# Fitting a minibinder to an Acinetobacter zinc ribbon protein

How can one small helical protein satisfy a surface that mixes opposite charges, exposed backbone and greasy side chains? That is the problem posed by this zinc ribbon domain-containing protein from Acinetobacter. Every structure and binding effect described here is computed, not measured.

The target: MATYDYRCESCDKYIPVDCSNIKVGDDVSFTTTYQTSRTARFSSKQGTVKAITGDVCEINVGKKTYLRNISNVSPSDAPNALTYALFGTCKCDKEVTPNGD

The starting minibinder: SKYKHMFMRIVRRTRRIMRRNFRAARIVLRRDLRRLERLLKKAPYESDLMMFLNTMKHLYRDLEYVVKKGSEKRRRRLMREFDKFENYLKNFN

Backbone model:
């Protein structure tokens, strides 16, 4: 069984990811940046959340451990921007008018 | 680049197989993705290639779902999505 179903059953588009529900034990992905003399390069890493303290996730990637703010971490099987751009973002979860917005 | 060509070849092959047998297509795509991921670990990091890989993994997961529980509507949509991705890759510089 897939960990997350990111496709909407009604419209067949991709459901927006919700990073606030990340829990210890979840498989997550995040991006690291490394610098060359002239450019920044990006590396995508995947790992398992070992612990969450406040807003900071401790993530095991093999034998290495990374600390990442939860807002910069996604479920490992979440769609990326290209997926949403090509295949559509589900809007069936209508925005509820927030209190004061 | 040669990696873009590999993505295109995999997408075309999978789409061709899906026309006849979604279960077979799932098996082939899984093997092709595993191989491609291993090759990309050896290549210099490029964000575009990593985006392509993630997108293909989502297509694979949807193919996996379609094999288990899919409706004809979802099968047709999945075929269109492979076509869209192939066209995107074809026009990517």
């Amino acid at each position: 069984m897939a960990t997350y179903d990111y496709r909407c059953e009604s419209c067949d588009k991709y459901i927006p990811v919700d990073c606030s529900n990340i829990k210890v034990g979840d498989d997550v992905s995040f991006t690291t940046t490394y610098q060359t003399s002239r450019t920044a390069r990006f590396s995508s890493k995947q790992g398992t959340v070992k612990a969450i303290t406040g807003d900071v996730c401790e993530i095991n990637v093999g034998k290495k451990t990374y600390l990442r703010n939860i807002s910069n971490v996604s479920p490992s099987d979440a769609p990326n921007a290209l997926t949403y751009a090509l295949f559509g973002t589900c809007k069936c979860d209508k925005e509820v008018t927030p209190n004061g917005d | 680049s040669k990696y873009k060509h590999m993505f295109m070849r995999i997408v075309r092959r999978t789409r061709r197989i899906m026309r006849r047998n979604f279960r077979a297509a799932r098996i082939v795509l899984r093997r092709d993705l595993r191989r491609l991921e291993r090759l990309l670990k050896k290549a210099p990091y490029e964000s575009d290639l990593m985006m392509f890989l993630n997108t293909m993994k989502h297509l694979y997961r949807d193919l996996e779902y379609v094999v288990k529980k899919g409706s004809e509507k979802r099968r047709r949509r999945l075929m269109r999505e492979f076509d869209k991705f192939e066209n995107y890759l074809k026009n990517f510089n």

The binder presents its third and fourth helices to the target. Each design mutates the incumbent, the best binder so far, and is compared with it. Mutations are always in the binder.

## Helices 3 and 4 and the charged patch

Can you say whether Lys57Arg is predicted to make the binder attach better? No, it attaches about as before, and the incumbent stays. On helix 3, the lysine only grazes target Gln46, and the arginine finds no lasting partner.

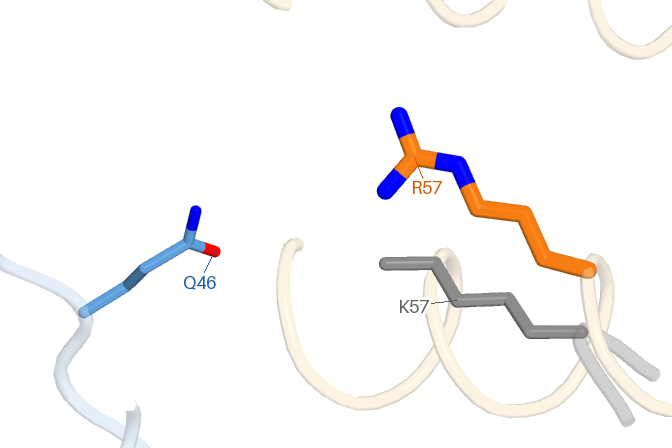
Lys57Arg near target Gln46, with the old side chain gray, the new one orange and target residues blue. Only one of the repeated predictions is pictured each time, with dashes for its possible hydrogen bonds; the text follows the consensus of the predictions, so the two can differ.

Is predicted binding enhanced by Glu81Lys? Yes, and this design becomes the incumbent. The helix 4 glutamate forms a salt bridge with target Arg7 and rests on Phe87. Lysine keeps the Phe87 contact, lies against target Asp12 and Tyr14, and hydrogen-bonds to the Asp12 backbone and Tyr14. Its hydrocarbon stem and charged tip seem to suit this mixed pocket.

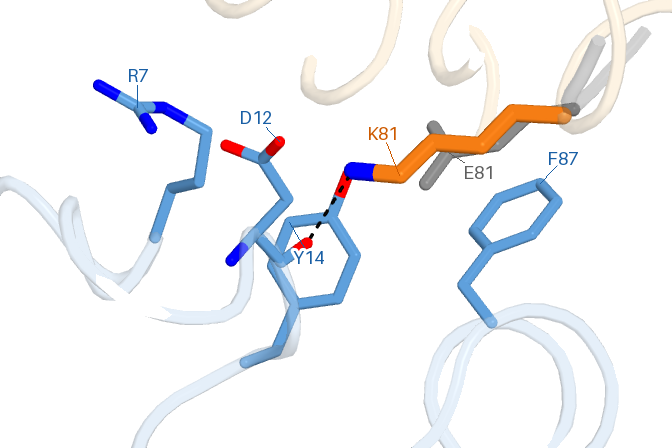
Glu81Lys with target Arg7, Asp12, Tyr14 and Phe87.

Would Arg61Lys be worth keeping for binding? Not especially; predicted binding barely changes, so it is set aside. This helix 3 position merely trades a brush with target Tyr4 for one with Asp5.

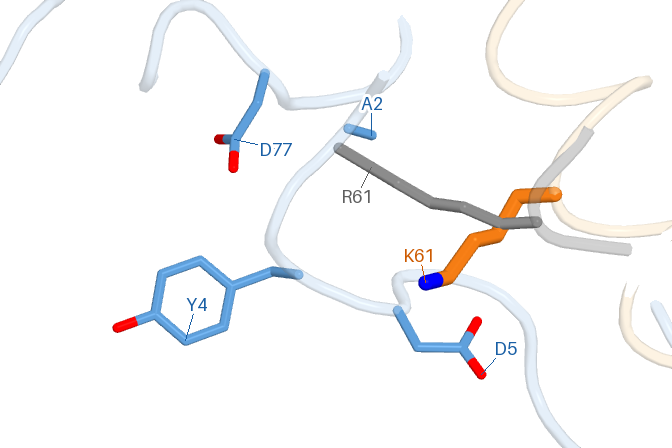
Arg61Lys with target Ala2, Tyr4, Asp5 and Asp77.

In the model, does Asp62Asn tighten or loosen the complex? It loosens it. The helix 3 aspartate forms a salt bridge with target Arg7 and a hydrogen bond with Tyr14. Asparagine hydrogen-bonds to both but is neutral, suggesting that the charge matters.

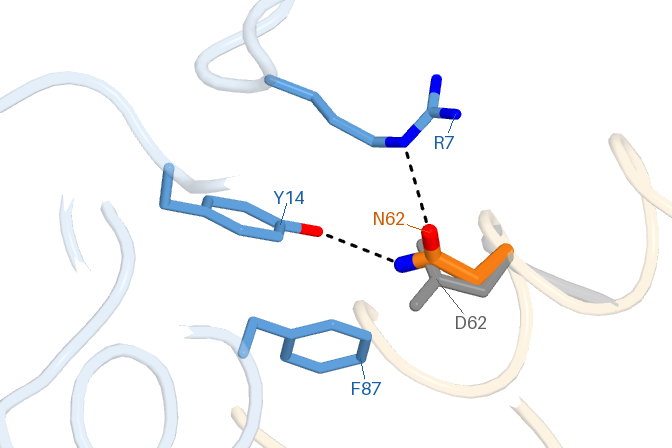
Asp62Asn with target Arg7, Tyr14 and Phe87, the old binder laid onto the new pose.

True or false: Arg74Met would boost predicted affinity? False; it goes down. Despite lying near the like charge of target Arg7, the helix 4 arginine pairs with Asp12 and hydrogen-bonds to the Glu9 backbone. Methionine can do neither and makes no steady contact.

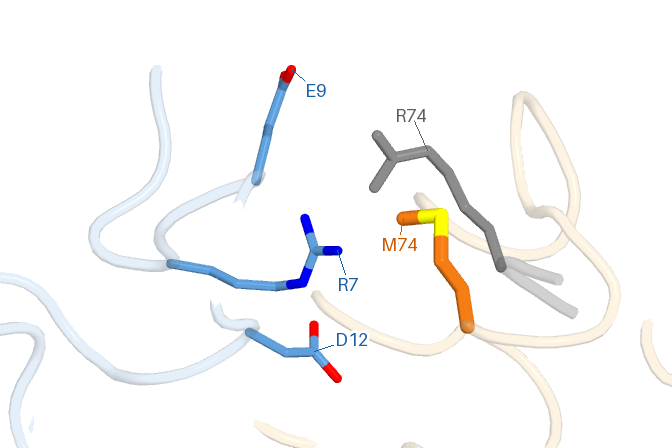
Arg74Met with target Arg7, Glu9 and Asp12.

## Around target Tyr14 and Phe87

After Asp62Trp + Lys81Leu + Lys84Val, is the binder expected to attach better? No, less well. Tryptophan spreads over target Arg7, Asp12, Tyr14 and Phe87 but forfeits the salt bridge. Leucine touches target Leu86 and Phe87 without lysine's hydrogen bonds, while valine firms up a faint Leu86 contact. Added packing apparently cannot repay the polar losses, though no single mutation can be blamed.

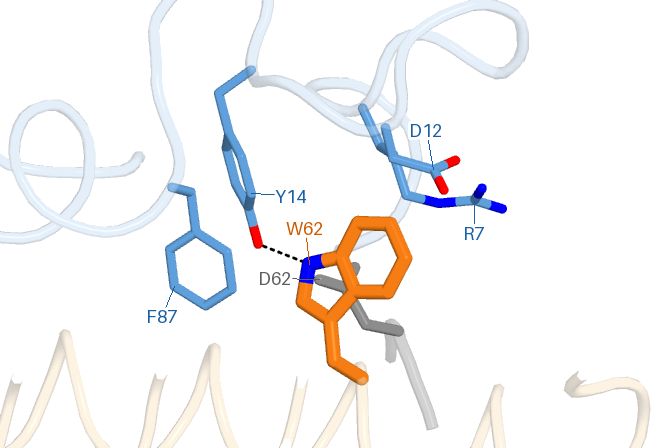
Asp62Trp with target Arg7, Asp12, Tyr14 and Phe87.

Does Lys81Asp enhance computed binding? No, it diminishes it. Aspartate pairs with target Arg7, as the original glutamate does, but abandons Asp12 and Tyr14, which appear to be the more valuable partners.

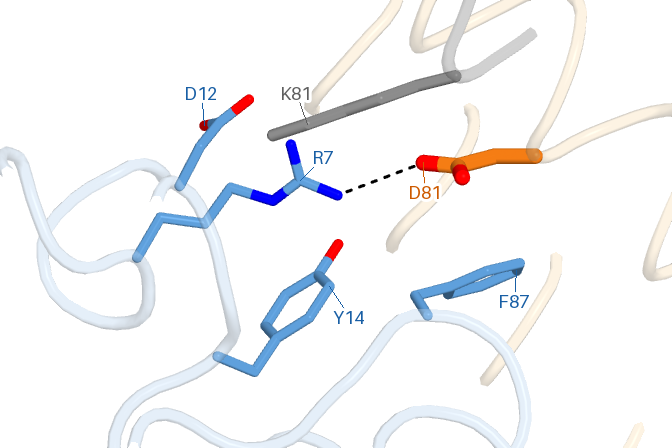
Lys81Asp with target Arg7, Asp12, Tyr14 and Phe87.

If Lys81Trp were adopted, would it earn its place? No, predicted binding declines. The ring lies against target Asp12, Tyr14 and Phe87, just as lysine does, yet the hydrogen bonds and positive charge are gone. Filling the space seems insufficient.

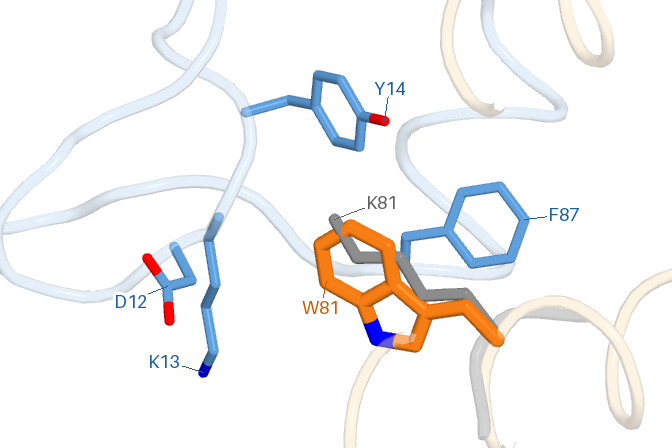
Lys81Trp with target Asp12, Lys13, Tyr14 and Phe87, the old binder laid onto the new pose.

Does Phe85Trp tighten or loosen the modelled complex? It tightens it, and becomes the incumbent. From helix 4, phenylalanine reaches only target Leu86, whereas tryptophan also meets Leu82 and Phe87. The larger ring probably buries more of this hydrophobic helix.

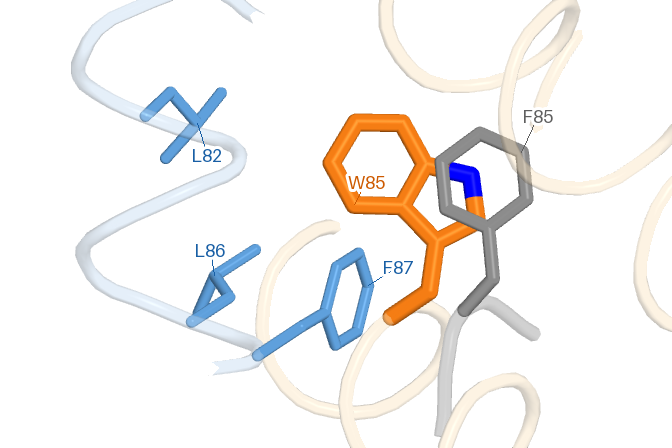
Phe85Trp with target Leu82, Leu86 and Phe87.

## Along helix 3

True or false: Ser47Ala + Met51Leu + Asn93Trp would raise computed affinity? False; it falls. Alanine loses serine's hydrogen bond to target Ser43 and its contact with Ser44. Leucine keeps methionine's contacts with target Phe42, Ser44 and Asn80, but not Ser43. At the binder's tail, asparagine skims target Arg41 and tryptophan settles nowhere. A weaker hold on the target's strand may be responsible, but the mutations are not separated.

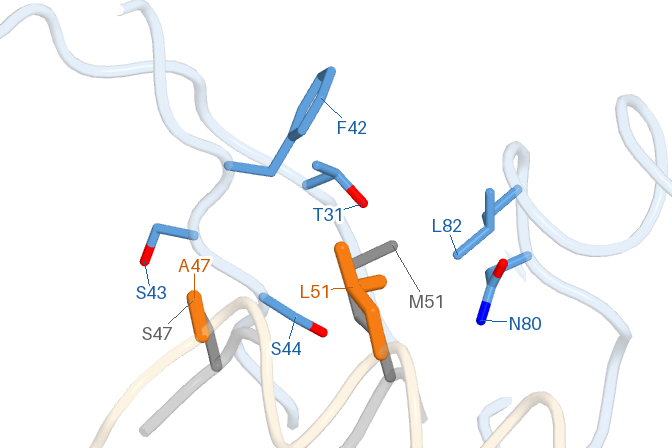
Met51Leu and Ser47Ala with target Phe42, Ser43, Ser44, Asn80 and Leu82.

Would you expect the binder to attach better after Asp62Val? No, it is predicted to attach far less well. Valine touches target Arg7 and Phe87 but loses both the salt bridge and the Tyr14 hydrogen bond. Asparagine retains the latter, which may explain its smaller penalty.

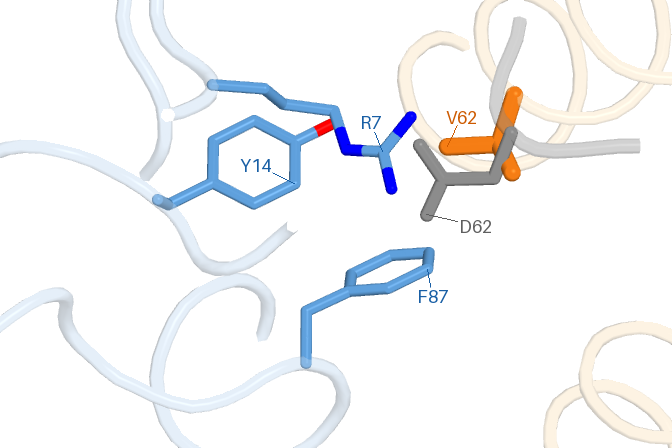
Asp62Val with target Arg7, Tyr14 and Phe87.

Is modelled binding enhanced by Asn54Thr? No, it is diminished. Asparagine hydrogen-bonds to target Asn80 and to the backbone of Ala78 and Asn80. Threonine, shorter and branched, hardly reaches this loop.

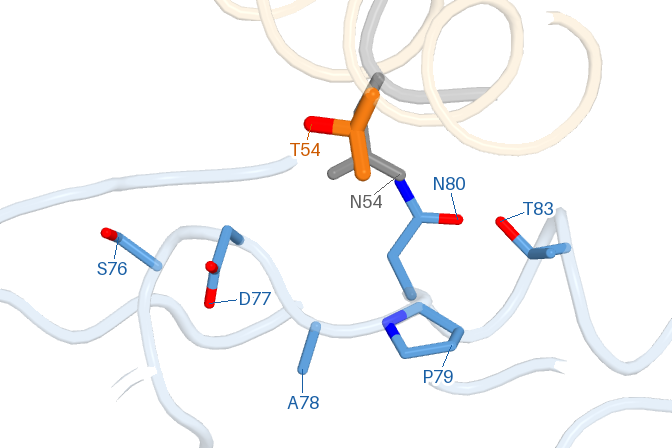
Asn54Thr with the target loop from Ser76 to Asn80, and Thr83.

## Across both contact helices

Would Thr55Gln + Lys81Met + Tyr88Arg be worth adopting? No, predicted binding declines steeply. In the incumbent, Thr55 hydrogen-bonds to target Asn80 and Thr83, Lys81 fills its pocket, and Tyr88 covers target Leu82 and Leu86. The variant cannot be placed reliably on the target, so its contacts, and each mutation's share of the loss, remain unknown.

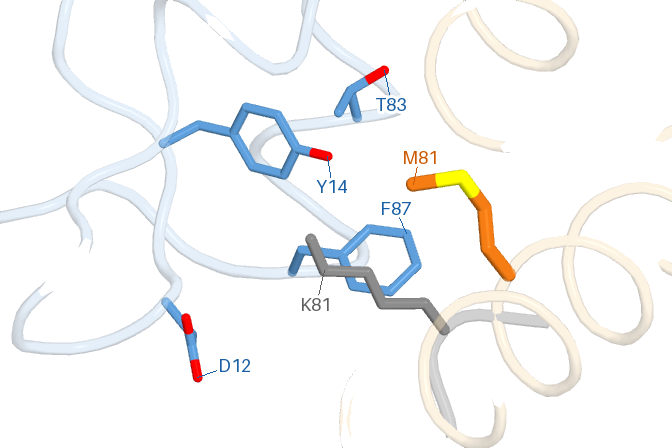
Lys81Met with target Asp12, Tyr14, Thr83 and Phe87.

In the model, does Lys81Phe tighten or loosen the complex? It loosens it greatly. Phenylalanine meets the rings of target Tyr14 and Phe87, but makes no hydrogen bonds and, unlike tryptophan, also loses Asp12. Again the pocket seems to need a charged, polar tip.

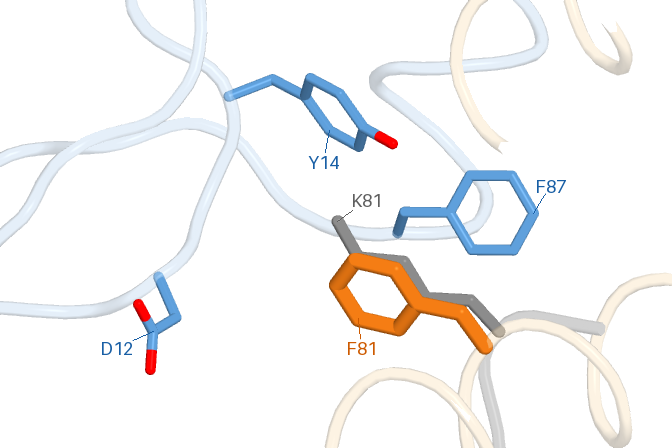
Lys81Phe with target Asp12, Tyr14 and Phe87.

True or false: Ser47Gly + Phe52Ala + Asp62Glu would lift predicted affinity? False; it drops. Glycine gives up target Ser43, and alanine nearly loses phenylalanine's contact with target Leu82. The longer glutamate still hydrogen-bonds to target Tyr14, but forms no salt bridge with Arg7 and approaches the like charge of Asp12. Any of these could contribute.

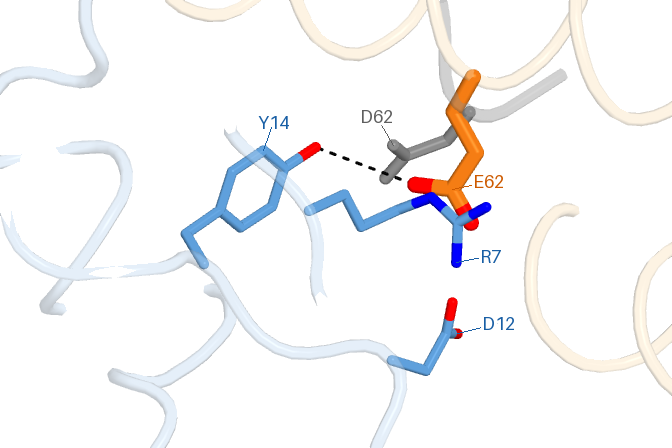
Asp62Glu with target Arg7, Asp12 and Tyr14.

Can you say whether Asn54Met helps the modelled binder attach? No, it attaches less well. Methionine only brushes target Ser76, Asp77 and Asn80. As with threonine, the loop's hydrogen bonds vanish, suggesting that the amide matters beyond mere length.

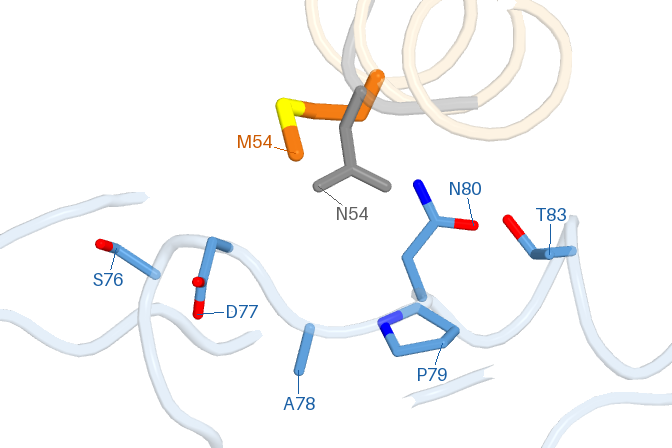
Asn54Met with the target loop from Ser76 to Asn80, and Thr83.

Is predicted binding enhanced by Lys81Glu? No, it is sharply diminished. Restoring the original glutamate removes lysine's hydrogen-bond donor from beside target Asp12 and Tyr14. No trustworthy arrangement of the complex emerges, so contacts cannot explain the size of the drop.

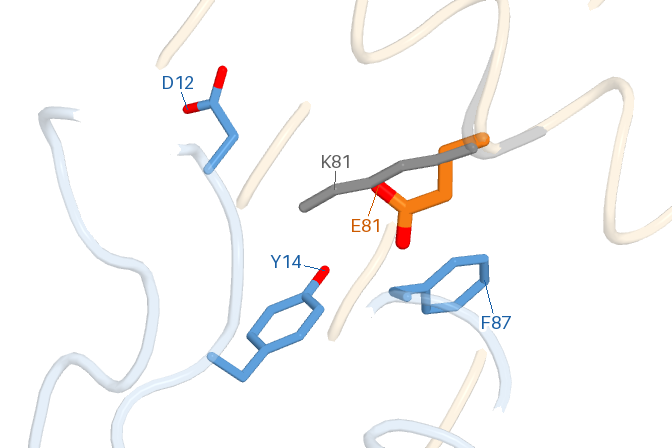
Lys81Glu with target Asp12, Tyr14 and Phe87, the variant laid onto the earlier design's pose.

Would Leu40Gln + Met51Leu + Arg74Lys be worth keeping? Yes, predicted binding improves, making this the incumbent. Position 40, on helix 2, has no steady target contact before or after. Leu51 retains target Phe42, Ser44 and a backbone hydrogen bond to Asn80. Lys74 preserves arginine's bonds to target Asp12 and the Glu9 backbone, and also nestles against Asp12. Elsewhere, binder Tyr45 gains target Val61, and binder Met50 gains Ser44 and Lys45. No mutation can claim the credit alone, and Met51Leu also appears in an earlier, losing combination.

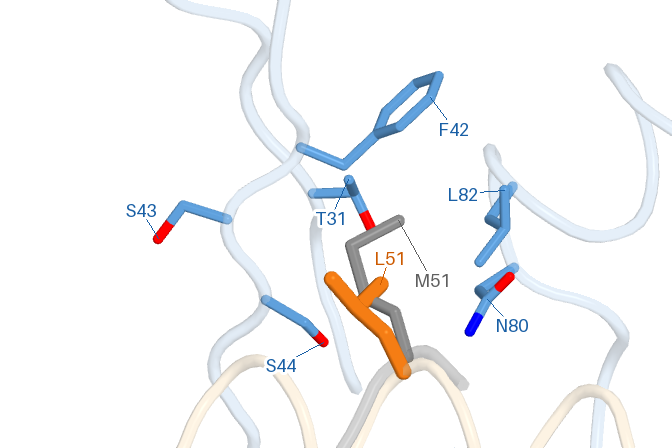
Met51Leu with target Phe42, Ser43, Ser44, Asn80 and Leu82.

## The whole interface

The best design carries Leu40Gln + Met51Leu + Arg74Lys + Glu81Lys + Phe85Trp. It is predicted to bind far better than the starting minibinder, with a confidently modelled interface.

Its sequence: SKYKHMFMRIVRRTRRIMRRNFRAARIVLRRDLRRLERLQKKAPYESDLMLFLNTMKHLYRDLEYVVKKGSEKKRRRLMRKFDKWENYLKNFN

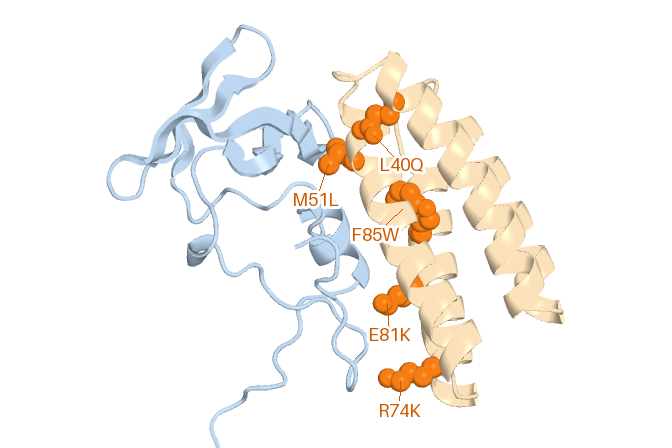
The final complex, target pale blue and binder pale orange, with side chains that differ from the start as orange spheres.

What does this target want? The predictions favor precisely placed polar groups beside a hydrophobic patch. Binder position 81 does best with lysine, reaching target Asp12 and Tyr14 while resting on Phe87. Position 62 prefers aspartate, facing target Arg7 and Tyr14. Position 74 favors a positive side chain for target Asp12, and position 54 an asparagine for the loop around target Asn80. Tryptophan at 85 covers the target's Leu82 and Leu86, alongside binder Phe52 and Tyr88, which are changed only in combinations.

Swapping lysine and arginine at binder positions 57 and 61 makes little predicted difference. The predictions argue against acids or aromatic rings at 81, against removing the charge at 62 or 74, and against giving up the amide at 54.